Biochemist: The surface in question is a mostly β-strand face of the target, with a loop at its edge and a short stretch of helix beside it. The target is regulator of nucleoside diphosphate kinase from Cyclobacteriaceae, and the binder is a three-helix miniprotein of 71 residues.
Target sequence: MQEPIMVTTSIYDFIKDRIRRKRVTPAEEQLLTAELQTAKQVVSRELPENVVKVGSRVSIKDHTLGIEKEYHFVGMGKSKPSKGRYAIDSSIALATLGRKEGNVIDWTFDDSMRKIEILSVKNTV
Starting binder: NSFLDELRRQFESMGLDPEDVRQALRNKIRKIRRMLESGGYSERARRMMRRELRRLERMLRAVERMIRQQQ

Folding the sequences together gives this model.
């Protein structure tokens, strides 16, 4: 059993809305529904510094490829992949929001399961 | 085809640029080759490294084809 994600109520509701509006794949819906059942909802100041949230700069390793990439997670409508910015509705953001630095998780990308690892989370300038 | 298209969609889903993936794969392959050359690993560990190396080399060739298709 994977560790429960820790998110604000607004992010919890955002994910729930994505599922309700069919804005995620069926495989993502199954995984996200399970994560929401055990999610810990907190206020923003209660989020630990090592938890992925909106604004985080996150280094993620794909264990299948053995490669790493840094992502800057941003709000809806602010995606700019050429500058490393990915909105919170991207598949990689949905996989990692609310998870702690050091977590290794299994997630689905285009109906393919991948093992990814959160190497570092940076939340401040 | 369909194999490269599927891989491209997976990369897009993860926000991975094929050219960055190519460079990262080359770096990983070089590291494993150096480990195999250094010695000091058991025969079992070396077999696992060679399997991983072959897997990565196949992926690199697929990524290189993907990049060429974009030209």
């Amino acid at each position: 059993m994977q560790e429960p994600i820790m998110v604000t109520t607004s992010i919890y509701d955002f994910i729930k809305d994505r599922i309700r509006r069919k804005r995620v794949t069926p495989a993502e819906e199954q995984l996200l529904t399970a994560e929401l059942q055990t999610a810990k909802q907190v206020v923003s100041r209660e989020l630990p510094e090592n938890v992925v949230k909106v604004g985080s700069r996150v280094s993620i390793k794909d264990h299948t490829l053995g490669i790493e990439k840094e992502y800057h997670f941003v709000g809806m409508g602010k995606s700019k992949p050429s500058k490393g910015r990915y909105a919170i509705d991207s598949s990689i953001a949905l996989a990692t929001l609310g998870r702690k630095e050091g977590n290794v998780i299994d997630w689905t990308f285009d109906d393919s399961m991948r093992k990814i690892e959160i190497l570092s989370v940076k939340n401040t300038v | 085809n369909s194999f490269l298209d599927e891989l491209r969609r997976q990369f897009e889903s993860m926000g991975l640029d094929p050219e960055d993936v190519r460079q990262a794969l080359r770096n990983k392959i070089r590291k494993i080759r150096r480990m195999l050359e250094s010695g000091g690993y058991s025969e079992r560990a070396r077999r696992m490294m060679r399997r991983e190396l072959r897997r990565l080399e196949r992926m690199l060739r697929a990524v290189e084809r993907m990049i060429r298709q974009q030209q």
What does that surface offer, and how does the binder meet it?

Structural biologist: It mixes greasy and charged patches. The target's Leu65, Ile67, Tyr71 and Phe109 are apolar or aromatic; its Asp62 and Asp110 are acidic; its Lys61, Lys69 and Arg114 are basic. The binder's helix 1 does much of the work: Arg9 forms a salt bridge with the target's Asp110, and Gln10 and Met14 sit nearby. Leu16, in the loop after helix 1, covers Ile67 and Lys69. Helix 2 adds Val21 and Ala24 against Ile67, and helix 3 reaches Leu65 through Met59. All of this, structures and rankings alike, is computed; none of it has been measured.

Biochemist: Trial 1 puts phenylalanine in place of both Met14 and Ala24. Met14 lies on the target's Asp62, Phe109 and Arg114, and its backbone hydrogen-bonds to Tyr71; Ala24 rests on Ile67. True or false: the pair would cost the binder some of its binding?

Structural biologist: True; binding is predicted to be lost, and the template stands. The model finds no reliable pose, so there are no new contacts to read. Two bulky rings may be too much for these spots, but the trial can't say which one matters.

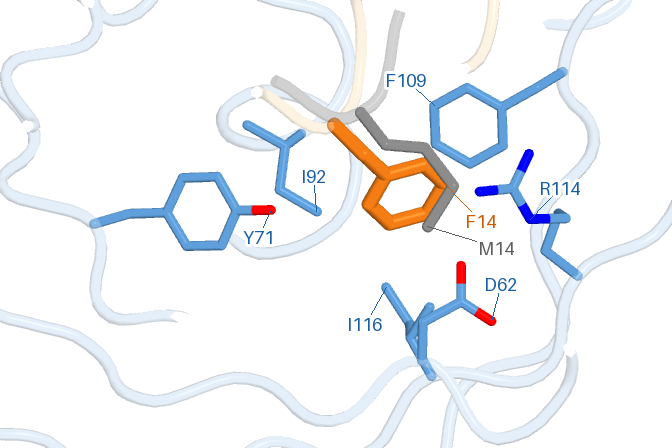
Phenylalanine in place of Met14, orange over the old gray side chain, with the target's Asp62, Tyr71, Ile92, Phe109, Arg114 and Ile116 in blue. Dashes in these pictures mark polar contacts in a single prediction; the description keeps to bonds found in a majority of the models.

Biochemist: Trial 2 combines leucine in place of Glu6, which only grazes the target's Asp110, with phenylalanine in place of Leu16, which covers Ile67 and Lys69. What happens to affinity?

Structural biologist: It is predicted to hold steady, so the template is unchanged. Phe16 keeps Ile67 and Lys69 and adds the target's Asp62 and Leu65, as a larger apolar side chain can. Against that, Ser13 loses its contacts with Ser91 and Phe109, which may offset the gain.

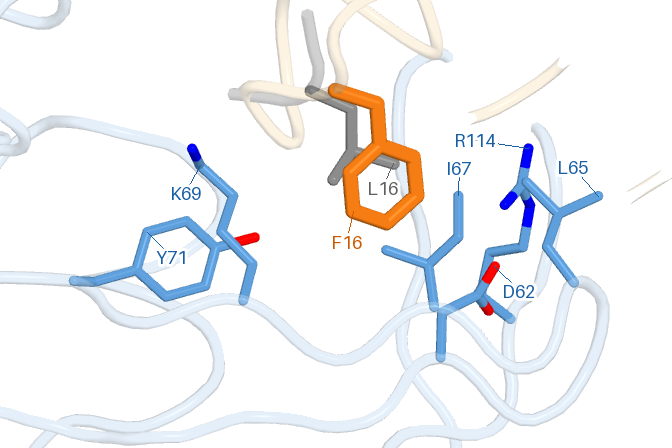
Phenylalanine in place of Leu16, with the target's Asp62, Leu65, Ile67, Lys69, Tyr71 and Arg114.

Biochemist: Trial 3 has aspartate in place of Glu6, still beside the target's Asp110, and phenylalanine in place of Met59, which sits on Leu65. Is the variant predicted to improve on the template?

Structural biologist: No, it is a predicted step backward, and the template stays. No dependable pose emerges. Asp6 keeps a negative charge near an acidic residue, which is unlikely to help, but Phe59 could equally be at fault.

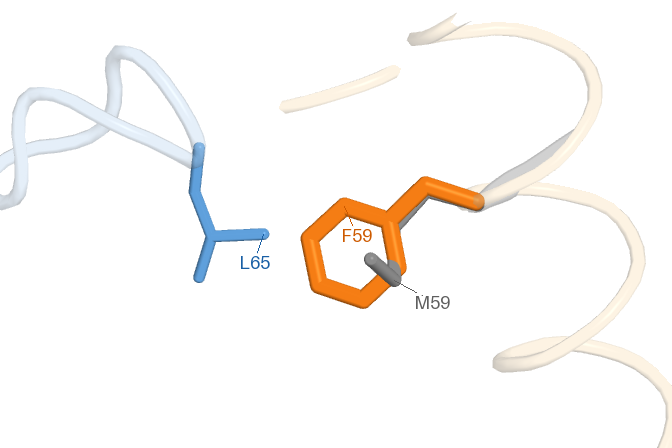
Phenylalanine in place of Met59, laid onto the earlier design's pose, with the target's Leu65.

Biochemist: Trial 4 places isoleucine at Leu7, which just brushes the target's Arg114, and arginine at Gln10, which lies on Ser112 and hydrogen-bonds to Arg114. How does binding shift, if at all?

Structural biologist: The predicted shift is downward; the template holds. The pose is too uncertain to show new contacts. A likely reason is charge: Arg10 would bring a second positive group toward the target's Arg114, where glutamine was a neutral partner.

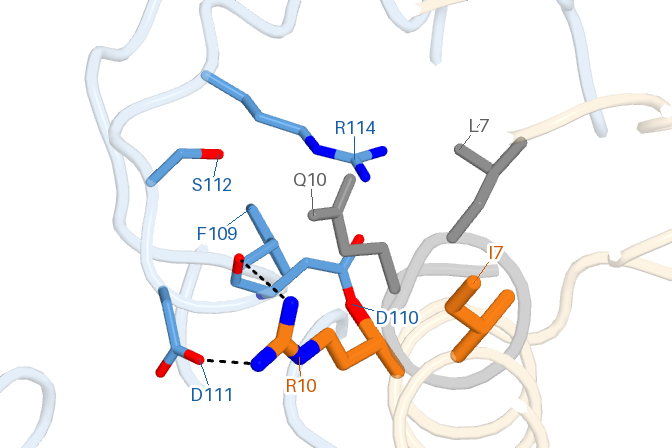
Arginine in place of Gln10 and isoleucine in place of Leu7, with the target's Phe109, Asp110, Asp111, Ser112 and Arg114.

Biochemist: Trial 5 swaps Ser13, which hydrogen-bonds to the target's Ser91 and touches Phe109, for aspartate, and Leu56, at the fringe near Thr64 and Leu65, for phenylalanine. Which direction does binding move?

Structural biologist: Downward, by prediction, so the template is kept. The interface can't be placed with confidence, and the cause stays open: one substitution adds charge, the other bulk.

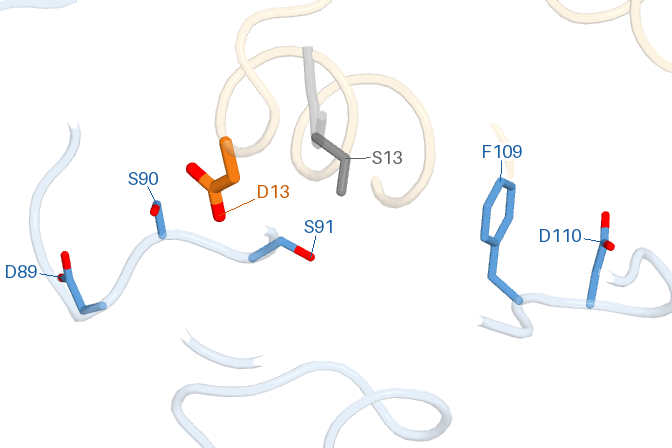
Aspartate in place of Ser13, with the target's Asp89, Ser90, Ser91, Phe109 and Asp110.

Biochemist: Trial 6 returns to Gln10, now replaced by alanine, together with arginine in place of Met59 on the target's Leu65. True or false: binding would suffer?

Structural biologist: True; a loss is predicted, and the template remains. There is again no trustworthy pose. Alanine can't make glutamine's side-chain hydrogen bond to the target's Arg114, and Arg59 sets a charge against greasy Leu65. Either could contribute.

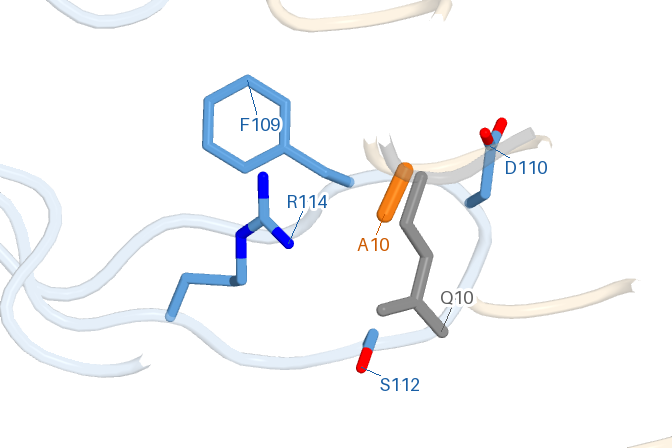
Alanine in place of Gln10, with the target's Phe109, Asp110, Ser112 and Arg114.

Biochemist: Trial 7 puts serine in place of Glu6, at the target's Asp110, and glutamine in place of Lys28, which sits near Lys61 with the same charge. What happens to affinity?

Structural biologist: It is predicted to rise by a large margin, and this variant becomes the template. Ser6 hydrogen-bonds to Asp110, and Gln28 lies against Leu65. Gln10 also reaches Phe109, Val21 reaches Leu65, and Gly15's backbone bonds to Lys69. Phe11 leaves Leu65, and Ser13 loses both its contacts. Both substitutions remove a charge facing its like, a plausible reason, though their shares can't be separated.

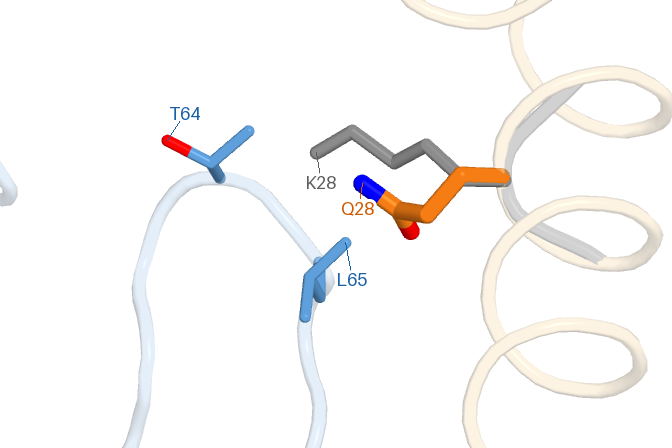
Glutamine in place of Lys28, with the old binder laid onto the new pose and the target's Thr64 and Leu65.

Biochemist: Trial 8, on that new template, brings back phenylalanine in place of Leu16, over the target's Ile67 and Lys69, this time with glycine in place of Ala24 on Ile67. Does the model call it an improvement?

Structural biologist: Yes, a predicted improvement, and it is carried forward. Phe16 spans Asp62, Leu65, Ile67 and Lys69. Gly24 makes only light contact, while Gln28's side chain now hydrogen-bonds to the backbone of His63 and Phe11 regains Leu65. The ring's wider apolar cover probably helps, but glycine may share the credit.

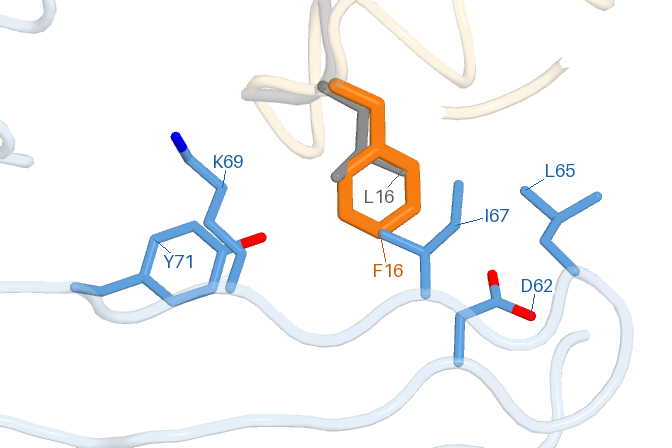
Phenylalanine in place of Leu16, with the target's Asp62, Leu65, Ile67, Lys69 and Tyr71.

Biochemist: Trial 9 sets valine at Met14, which touches the target's Phe109 and bonds through its backbone to Tyr71, and arginine at Val21, which lies on Leu65 and Ile67. How does binding shift?

Structural biologist: Sharply downward, as predicted; the template stays. No pose can be relied on. Arg21 would put a charge against two apolar residues, and Val14 is shorter than methionine, so both are suspects.

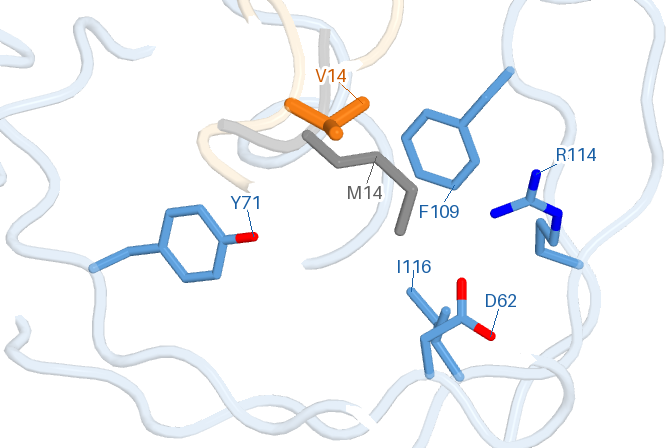
Valine in place of Met14, laid onto the earlier design's pose, with the target's Asp62, Tyr71, Phe109, Arg114 and Ile116.

Biochemist: Trial 10 is a single substitution: glutamate in place of Arg55, on helix 3, which hardly meets the target's Thr64. Which way does binding go?

Structural biologist: Downward in the predictions, so the template is retained. Glu55 has no lasting contact with the target, and Phe11 drops away from Leu65. The contacts don't explain why reversing this charge matters.

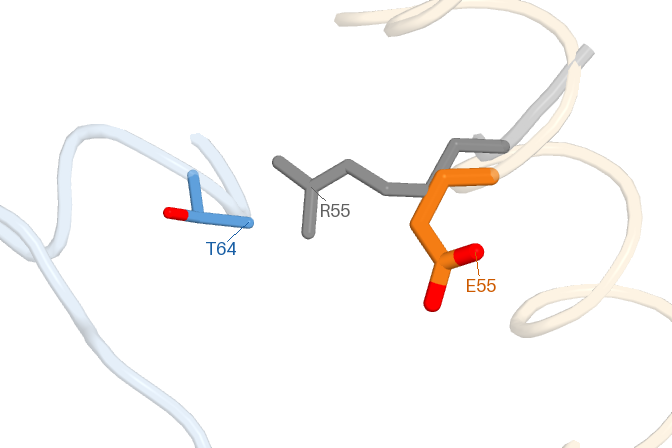
Glutamate in place of Arg55, with the target's Thr64.

Biochemist: Trial 11 tries methionine in place of Phe16, which spans the target's Asp62, Leu65, Ile67 and Lys69, and phenylalanine in place of Leu25, which rests on Leu65. True or false: this would cost binding?

Structural biologist: True; the predicted loss is large, and the template survives. The pose is unresolved. Methionine is apolar but lacks the aromatic ring, which may matter here; the change at Leu25 clouds the verdict.

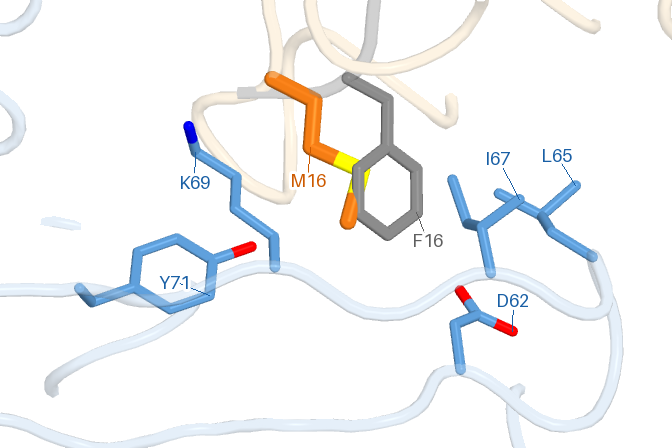
Methionine in place of Phe16, with the target's Asp62, Leu65, Ile67, Lys69 and Tyr71.

Biochemist: Trial 12 repeats methionine in place of Phe16, with the same four target contacts at stake, but pairs it with histidine in place of Ser6, the hydrogen-bond partner of Asp110. What becomes of affinity?

Structural biologist: It is predicted to fall steeply, leaving the template as it was. The model offers no firm pose. Losing the ring at 16 is again a candidate, as is replacing the small serine with a bulkier side chain.

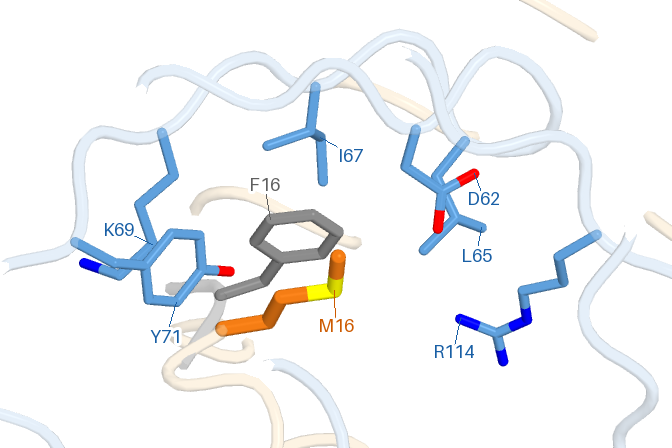
Methionine in place of Phe16, with the target's Asp62, Leu65, Ile67, Lys69, Tyr71 and Arg114.

Biochemist: Trial 13 goes polar: asparagine in place of Phe11, which sits on the target's Leu65, and glutamine in place of Phe16, over the same broad patch. Better than the template?

Structural biologist: No, far worse by prediction, and the template is kept. Here the contacts are visible: Asn11 hydrogen-bonds to Arg114, and Gln16 to Asp62 and Arg114. But Gln28 loses His63 and Gly66. The new hydrogen bonds apparently don't repay the apolar cover given up by two aromatic rings.

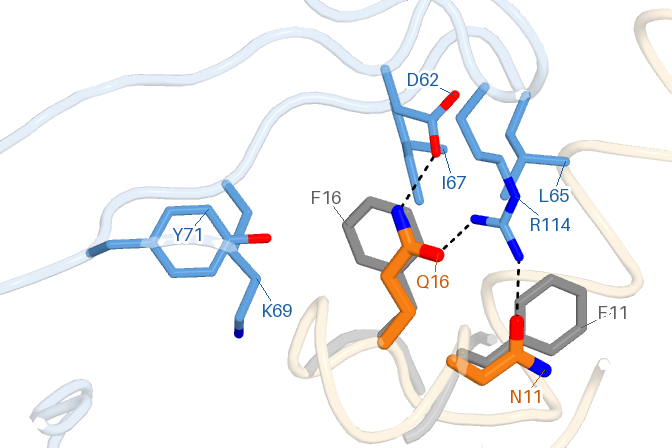
Glutamine in place of Phe16 and asparagine in place of Phe11, with the target's Asp62, Leu65, Ile67, Lys69, Tyr71 and Arg114.

Biochemist: Trial 14 has phenylalanine in place of Leu25, on the target's Leu65, and serine in place of Met59, which touches that same leucine lightly. How does binding shift?

Structural biologist: Strongly downward, the model predicts, and the template stands. No pose is settled. Serine offers Leu65 little apolar surface, and Phe25 may be too bulky; the trial doesn't separate them.

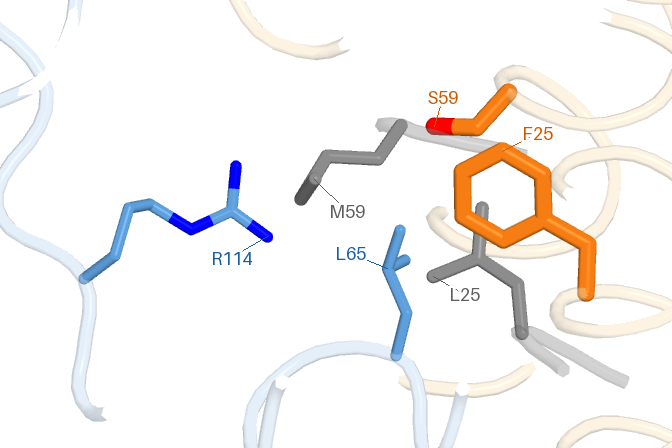
Phenylalanine in place of Leu25 and serine in place of Met59, with the target's Leu65 and Arg114.

Biochemist: Trial 15 places valine at Phe11, which lies on the target's Leu65, and phenylalanine at Arg55, near Thr64. Which direction does binding take?

Structural biologist: Downward, and by a wide predicted margin; the template is unchanged. Neither new side chain holds a steady contact with the target, and Gln28 comes off Gly66. Valine is probably too small to replace the ring's reach to Leu65.

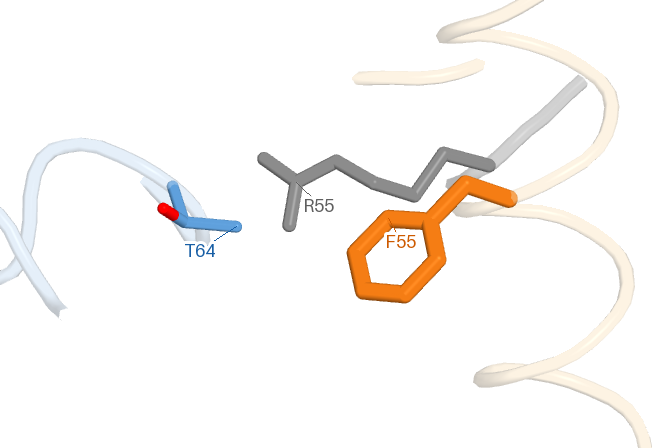
Phenylalanine in place of Arg55, with the target's Thr64.

Biochemist: Trial 16 changes one residue: leucine in place of Met14, which touches the target's Phe109 and hydrogen-bonds to Tyr71 through its backbone. True or false: binding would be lost?

Structural biologist: False; a gain is predicted, and the variant becomes the template. Leu14 keeps both contacts and adds Ile92, though Phe11 loses Leu65. With nothing else substituted, the gain belongs to this change, and the extra apolar contact is a reasonable explanation.

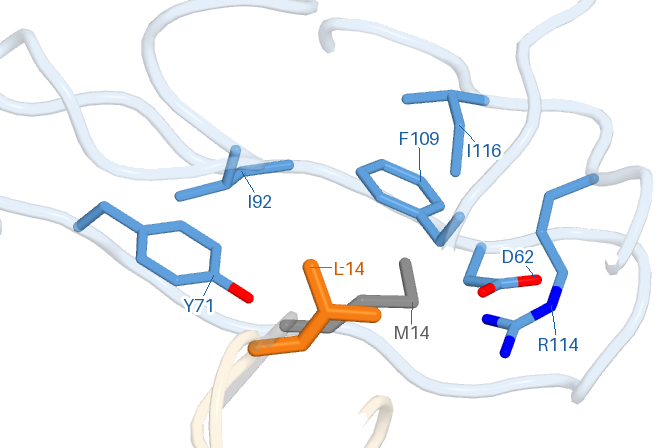
Leucine in place of Met14, with the target's Asp62, Tyr71, Ile92, Phe109, Arg114 and Ile116.

Biochemist: Which design ends up best, then?

Structural biologist: The one from trial 16, predicted to be far better than the start, with a confidently modelled interface. It carries Ser6, Leu14, Phe16, Gly24 and Gln28.
Final binder: NSFLDSLRRQFESLGFDPEDVRQGLRNQIRKIRRMLESGGYSERARRMMRRELRRLERMLRAVERMIRQQQ

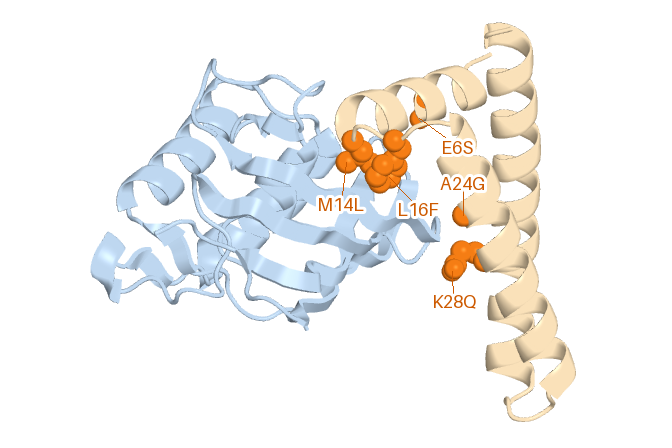
The whole final complex, target pale blue and binder pale orange, with the side chains that differ from the start as orange spheres.

Biochemist: What does this target want from a binder?

Structural biologist: The predictions favor a neutral hydrogen-bonding residue at 6 and a positive one at 9, both meeting the target's Asp110. Position 10 suits glutamine, which reaches Arg114; arginine and alanine each ranked worse there, though always with a partner change. Position 14 wants a mid-sized apolar side chain: leucine succeeded alone, while phenylalanine and valine failed in pairs.

Position 16 favors phenylalanine across Asp62, Leu65, Ile67 and Lys69. Its first outing was neutral and its second came with glycine at 24, but every trial that removed it fell far behind. Around the target's Leu65, leucine at 25 and methionine at 59 look worth keeping, and glutamine at 28 adds a bond to His63's backbone.

Biochemist: And what should a designer avoid?

Structural biologist: Like charges face to face, such as an acid at 6 or a lysine at 28, and polar swaps that strip cover from the apolar patch. Arg55 also seems best left alone: glutamate there ranked worse by itself, and in the final model arginine hydrogen-bonds to the backbone of the target's Met113, despite sitting near Arg114. Where substitutions came in pairs, these remain leanings, not proofs.